# Side-chain replacements in a minibinder against a Clp protease subunit

The site on ATP-dependent Clp protease proteolytic subunit 3 posed a mixed chemical problem. An exposed strand edge offered backbone hydrogen bonds, the neighboring helix presented nonpolar side chains among charged ones, and a polar loop lay to one side. A binder had to cover the nonpolar surface without stranding charges away from water.

Target sequence: MRNDDDQEEKKTELPLGKETEANLFKSRSIFIYGTITQELAQKVCSQLVALAAASDDDIRLFVNSPGGHVESGDSIHDMIKFVKPKVWTIGTGWVASAGALIYVAAPKEQRLCLPNTRFLLHQPSGGTRGMASDIEIQAREIIKMNERLNRIFSEATGQPVDKIAKDTDRDYWLGAEEAKAYGLVSRIVTSIAEI

Starting binder, 78 residues: SLSSLAEAALEVLQRLDPDDDVELHVGTRKEFGVPPNEDHDEGSVVVRLLIHRGNKIIRYNFTDDGDDVVTDIKEIQL

Backbone model:
């Protein structure tokens, strides 16, 4: 009579969370929610590697992020392409900036979103202060990064790079249908059965 | 575009003393109080340099106007 119900041997200190995490792993689901940080990238990349080691079956990657640290977004973007299993990116809530960079790492046929998802290909914003020589380096890096991101989005959507550059010069929000027409999203899905 | 605005800022930076105290900002016309124009709305990108000179600041705003980069320079007394 002792199987999965033998709890007296292995009671965890947290009465919830562990079963949820195990079921997420079994479902091969990863959630990128919130600001993109180095810590988040390490967690997501570790999950991608662990799932790839466990099976070649498809991975589901849900993205709901305003963006954040671009190089951490690059790390996740590259890892999605690096692992052997197919990775489906599923937009939910909002997918902006470095979040959109992660989202487009999947080929177009593997990019889905929920009906109320919004996309923003906004250029980075912010500020820094320092010696003019250091600020000069920052200005050069802004140019390089902007040109690289525009090429990535151009390749992902099929839109000309000049159009991407123009569209990202401002807050350019795309709803789910607009994002599909733009080439970001292949299908808008309303049920887990469609994944 | 952000790249052309940053290039304009770079041209100014290259003429400064390397030790000048400078701020570089990227934001929107709305955030920086720059009026929209025919081709560029409130959410359009602006690059801003602030050069600190003792008790004053020299402010550069680099903005798009159609395909051109427009530079607005203002001296702010602290």
């Amino acid at each position: 009579m002792r199987n999965d119900d033998d709890q007296e041997e292995k009671k965890t200190e947290l009465p919830l969370g562990k079963e949820t995490e195990a079921n997420l792993f079994k479902s091969r689901s990863i959630f990128i929610y919130g600001t993109i940080t180095q810590e988040l990238a390490q967690k997501v990349c570790s999950q991608l590697v662990a799932l790839a080691a466990a099976s070649d079956d498809d991975i589901r990657l849900f993205v709901n992020s305003p963006g954040g640290h671009v190089e951490s977004g690059d790390s996740i973007h590259d890892m999605i392409k690096f692992v052997k299993p197919k990775v489906w990116t599923i937009g939910t809530g909002w997918v902006a900036s470095a979040g959109a960079l992660i989202y487009v790492a999947a080929p177009k046929e593997q990019r889905l979103c929920l009906p109320n998802t919004r996309f923003l290909l906004h250029q980075p914003s912010g500020g820094t202060r320092g010696m003019a020589s250091d600020i000069e380096i920052q200005a050069r890096e802004i140019i390089k990064m902007n040109e690289r991101l525009n090429r990535i989005f151009s390749e992902a959507t099929g839109q000309p790079v000049d159009k991407i550059a123009k569209d990202t010069d401002r807050d350019y929000w795309l709803g789910a249908e607009e994002a599909k027409a733009y080439g970001l999203v292949s299908r808008i899905v309303t049920s887990i059965a469609e994944i | 575009s952000l790249s052309s605005l940053a290039e304009a800022a770079l041209e100014v930076l290259q003429r400064l003393d390397p030790d000048d105290d400078v701020e570089l900002h990227v934001g929107t016309r709305k955030e920086f109080g720059v009026p929209p124009n025919e081709d560029h709305d409130e959410g359009s990108v602006v690059v801003r340099l602030l050069i600190h000179r003792g008790n004053k600041i020299i402010r550069y705003n680099f903005t798009d106007d159609g395909d051109d980069v427009v530079t607005d320079i203002k001296e702010i007394q602290l």

All structures here were computed, and every verdict on binding came from evaluating those models rather than from measurement.

In the starting model, the binder's first strand paired with target G126, T128 and G130, while its first helix lay along the target helix from A132 to N146. Each candidate was built from, and compared with, the best design so far, called the parent sequence. Replacements always refer to the binder.

## L24M

L24M left predicted affinity essentially unchanged. Like leucine, methionine at this first-strand position kept the backbone hydrogen bond to target T128 and rested against I135 and A139. It also reached Q138, to no evident benefit, and was not retained.

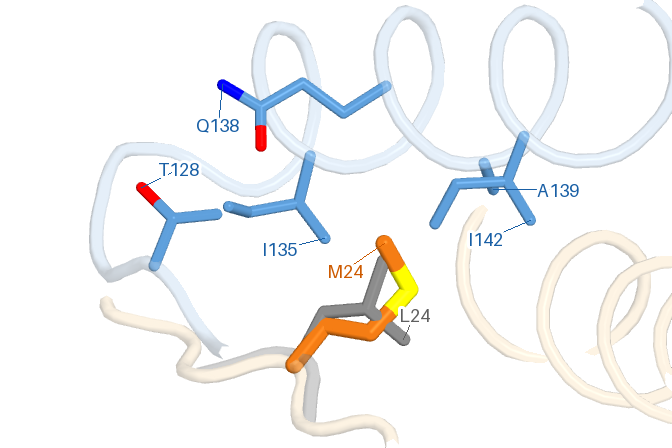
L24M near target T128, I135, Q138 and A139, with the old side chain gray, the new one orange and target residues blue. Here and below, any dashes link polar atoms that lie close in one sampled model; only those that persist from model to model count as bonds in the text.

## D64M

The predicted effect of D64M was neutral. In the third strand, aspartate had sat near the like-charged target D169, which methionine only grazed. Any repulsion was probably mild, and D64 stayed.

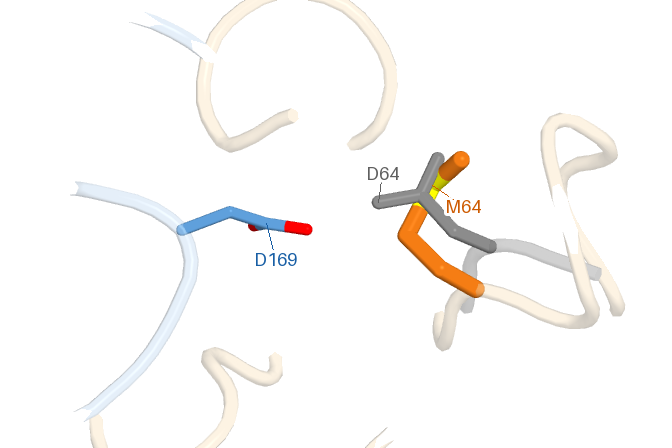
D64M beside target D169.

## L10V

L10V ranked level with the parent sequence. In the first helix, leucine had leaned on target E136 and R140, whereas valine met A139 and R140. Binder Q14 gained a hydrogen bond to E136, and binder L13 reached A132. The contacts shifted without a net advantage, so leucine remained.

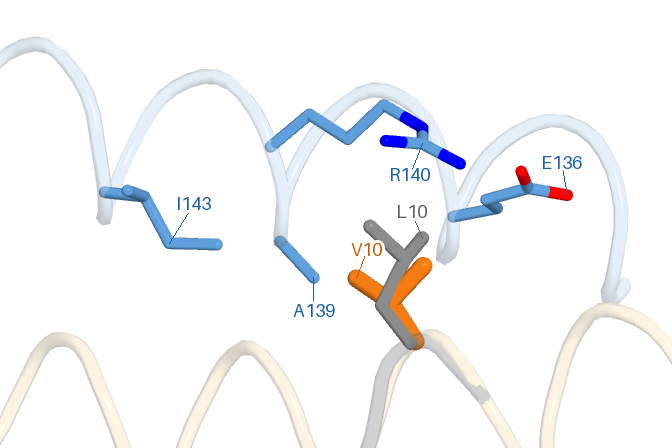
L10V among target E136, A139, R140 and I143.

## S1V

S1V made no appreciable difference to predicted binding. At the N-terminus, valine settled against target D169, which serine had scarcely reached. Binder S44 gained a hydrogen bond to the D169 backbone, while binder V45 changed how it bonded to that residue. The replacement was not kept.

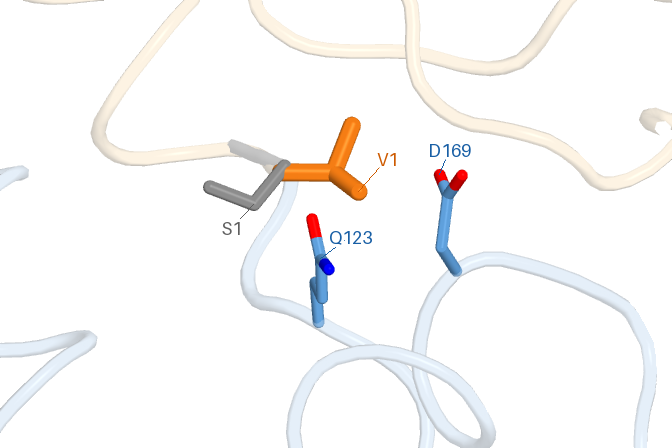
S1V near target Q123 and D169.

## Q14D/H52D

With Q14D/H52D, predicted affinity held steady. In the second strand, D52 turned histidine's contact with target R129 into a salt bridge. In the helix, D14 put a negative charge near target E136, which glutamine had only brushed. These effects may have canceled, or both may have been small. Neither replacement was carried forward.

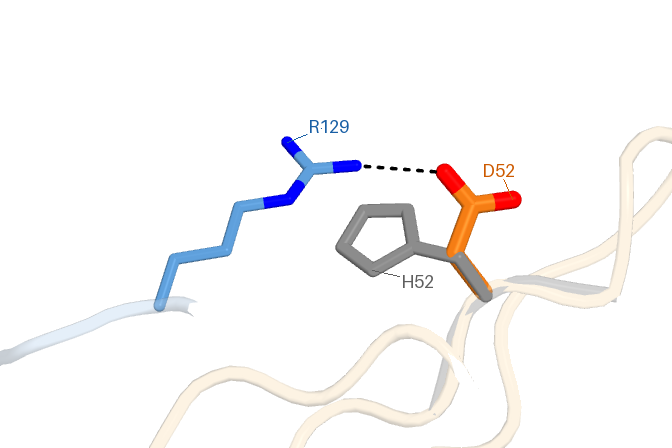
H52D beside target R129.

## S1G/A6L

S1G/A6L was a better predicted binder. Glycine, like serine, made only fleeting contact with target D169. In the helix, alanine had touched target I143, but leucine spanned both I142 and I143. Binder L2 gave up I142, L13 gained A132, and binder E7 no longer sat close to target E147.

Fuller burial of the isoleucines was a plausible cause, since leucine offers more nonpolar surface while still favoring a helix. Neither replacement was tested alone, however, so the credit belonged to the pair. This candidate became the parent sequence.

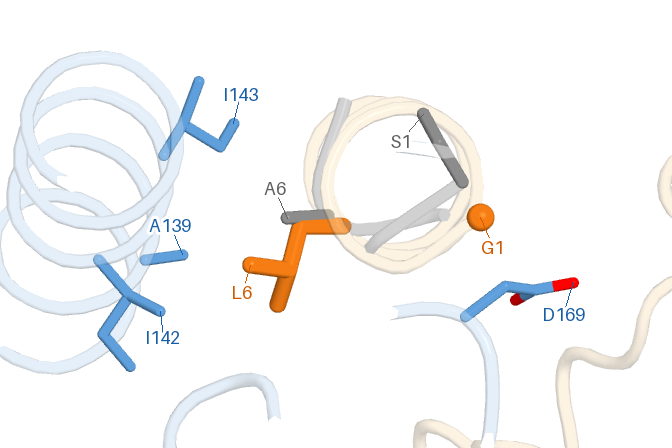
A6L and S1G with target A139, I142, I143 and D169.

## L13I

L13I ranked alongside the new parent sequence. Near the end of the binder helix, leucine had contacted target A132, I135 and E136. Isoleucine lost I135 but kept the others, suggesting that this particular contact was dispensable. L13 was retained.

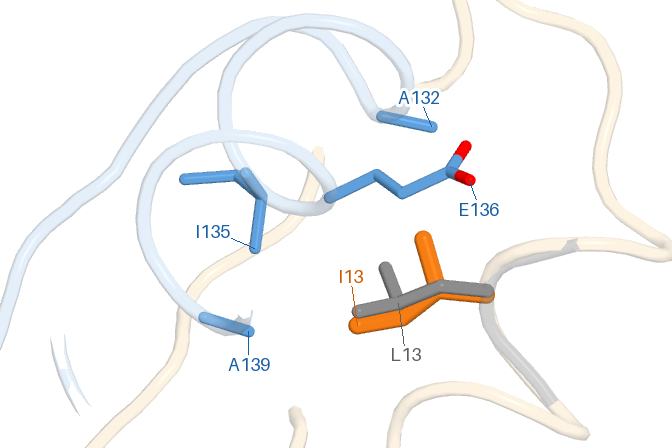
L13I facing target A132, I135 and E136.

## L13K

Predicted affinity decreased sharply with L13K. Lysine kept target A132 and E136, formed a salt bridge with E136 and lost I135. Isoleucine had lost I135 without penalty, so the charge was the likelier problem. A salt bridge may not repay the cost of drawing lysine out of water into a largely nonpolar spot. The candidate was discarded.

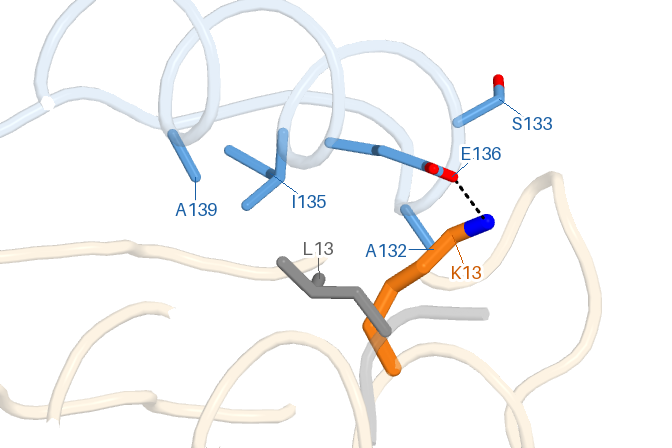
L13K near target A132, I135 and E136.

## D19L

D19L was neither a better nor a poorer predicted binder. In the loop before the first strand, aspartate had skimmed target M131 and A132, while leucine lay against M131. This nonpolar contact was perhaps too peripheral to matter, and it was not adopted.

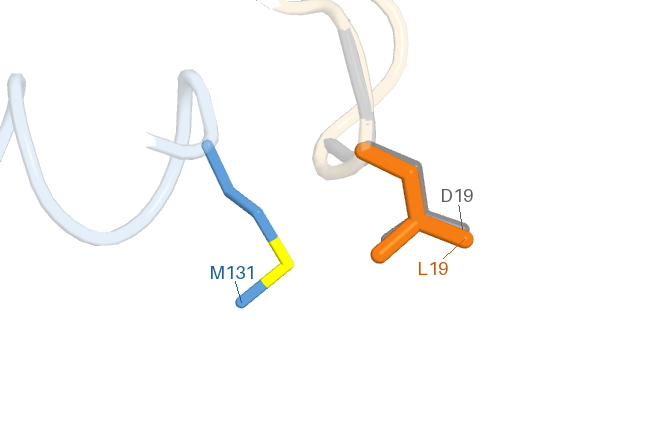
D19L beside target M131.

## Q14A/H40V

Q14A/H40V had a negligible predicted effect. Alanine gave up glutamine's marginal contacts with target E136 and R140, and loop position 40 had no lasting contact as either histidine or valine. The parent sequence stood.

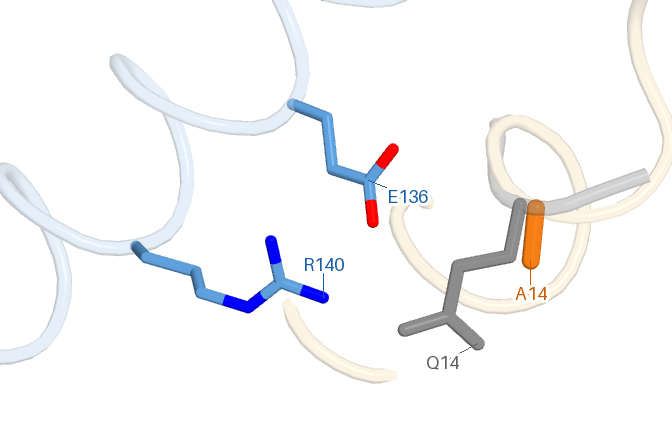
Q14A opposite target E136 and R140.

## D19R/V26I

The ranking hardly moved with D19R/V26I. Arginine, like aspartate, only grazed target M131. In the first strand, isoleucine preserved valine's contact with target S125 and backbone hydrogen bond to G126, and also reached I142. Binder L6 already covered I142, perhaps leaving little to gain. Both replacements were dropped.

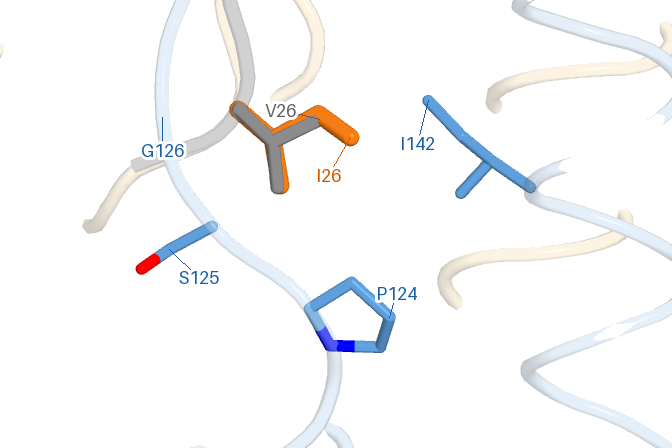
V26I with target S125, G126 and I142.

## L13Y/S44E

L13Y/S44E was a much poorer predicted binder. Tyrosine met target A132, I135 and E136 as leucine had, and loop residue 44 stayed at the fringe of target D169 and R170. The contacts did not explain the loss. A bulky ring might have fitted badly, or glutamate might have been unwelcome near D169, but the pair could not be disentangled and was rejected.

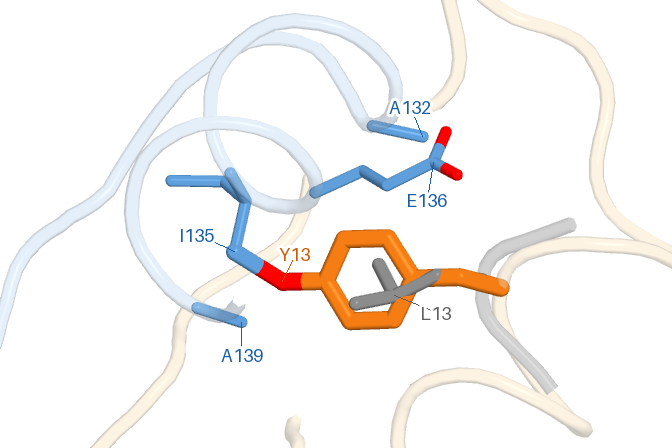
L13Y against target A132, I135, E136 and A139.

## G1R/Q14H

G1R/Q14H ranked lower than the parent sequence. Whereas glycine had hovered near target D169, arginine formed a salt bridge with D162 and touched A165. Histidine at position 14 stayed marginal to target E136, and binder V45 lost its nonpolar contact with D169. The cause was unclear, but the new salt bridge did not secure an improvement. Neither replacement was kept.

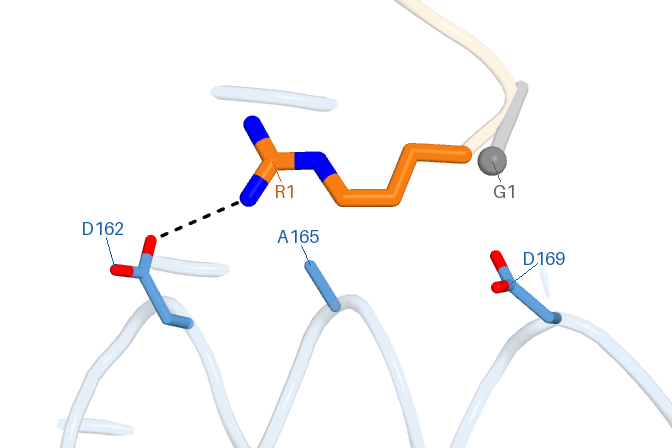
G1R near target D162, A165 and D169.

## G43T

Predicted affinity increased with G43T. In the parent sequence, this loop glycine had only brushed target R170 and D171. Threonine nestled against D171 and hydrogen-bonded to its backbone. Binder D41 gained contact with R170, although V45 no longer rested against D169. A short side chain with a hydroxyl plausibly anchored the flexible loop to this polar surface. T43 joined the parent sequence.

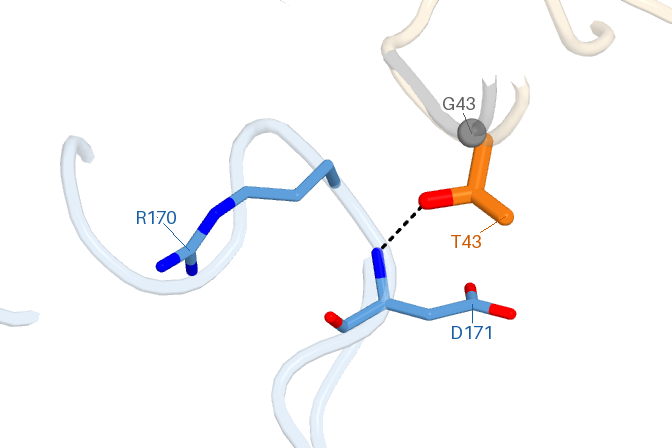
G43T beside target R170 and D171.

## D20N/T43R

The predicted effect of D20N/T43R was negative. Asparagine in the loop preserved aspartate's backbone hydrogen bond to target A132. Arginine lost threonine's hold on target D171 and made only glancing contacts with D169, R170, D171 and W173, while binder D41 left R170. Losing the loop anchor was the likely cause, though D20N could have contributed. The parent sequence was kept.

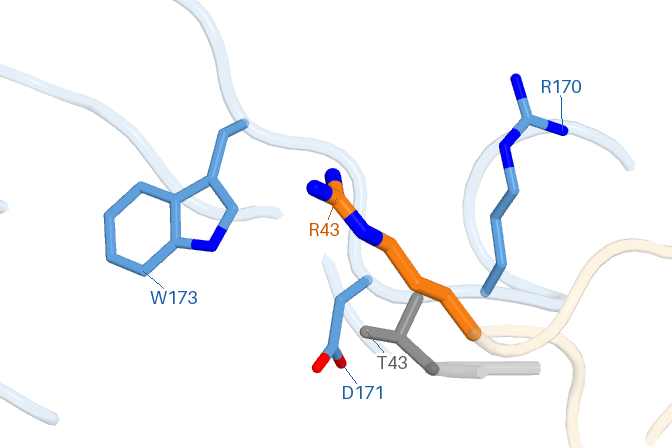
T43R near target R170, D171 and W173.

## The resulting design

The best design carried S1G/A6L/G43T. It ranked far higher than the starting binder, and its interface was modeled with confidence.

Final sequence: GLSSLLEAALEVLQRLDPDDDVELHVGTRKEFGVPPNEDHDETSVVVRLLIHRGNKIIRYNFTDDGDDVVTDIKEIQL

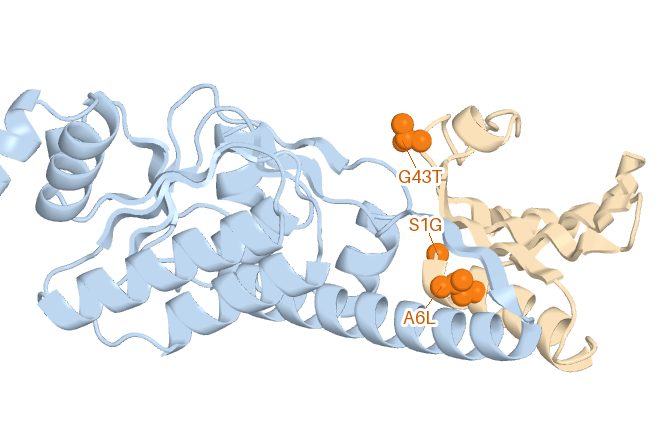
The final complex, with the target pale blue, the binder pale orange and side chains that differ from the start as orange spheres.

## What the predictions favored at this site

The modeled interface rested on backbone hydrogen bonds from binder V22, L24 and V26 to the target strand, and from P18 and D20 to the start of the target helix. Acidic binder residues D21 and E23 paired with target R129, and binder S3 hydrogen-bonded to target N146. Most of these positions were never varied.

Along the binder helix, the predictions favored aliphatic side chains: L6, introduced together with G1, over target I142 and I143, leucine or valine at position 10, and leucine or isoleucine at 13. At binder position 43, they favored a compact threonine that could hydrogen-bond to the target D171 backbone.

The clearest thing to avoid was lysine at position 13. L13Y/S44E, G1R/Q14H and D20N/T43R were also disfavored as pairs. Extra peripheral contacts brought little, and no candidate that added a salt bridge improved predicted binding.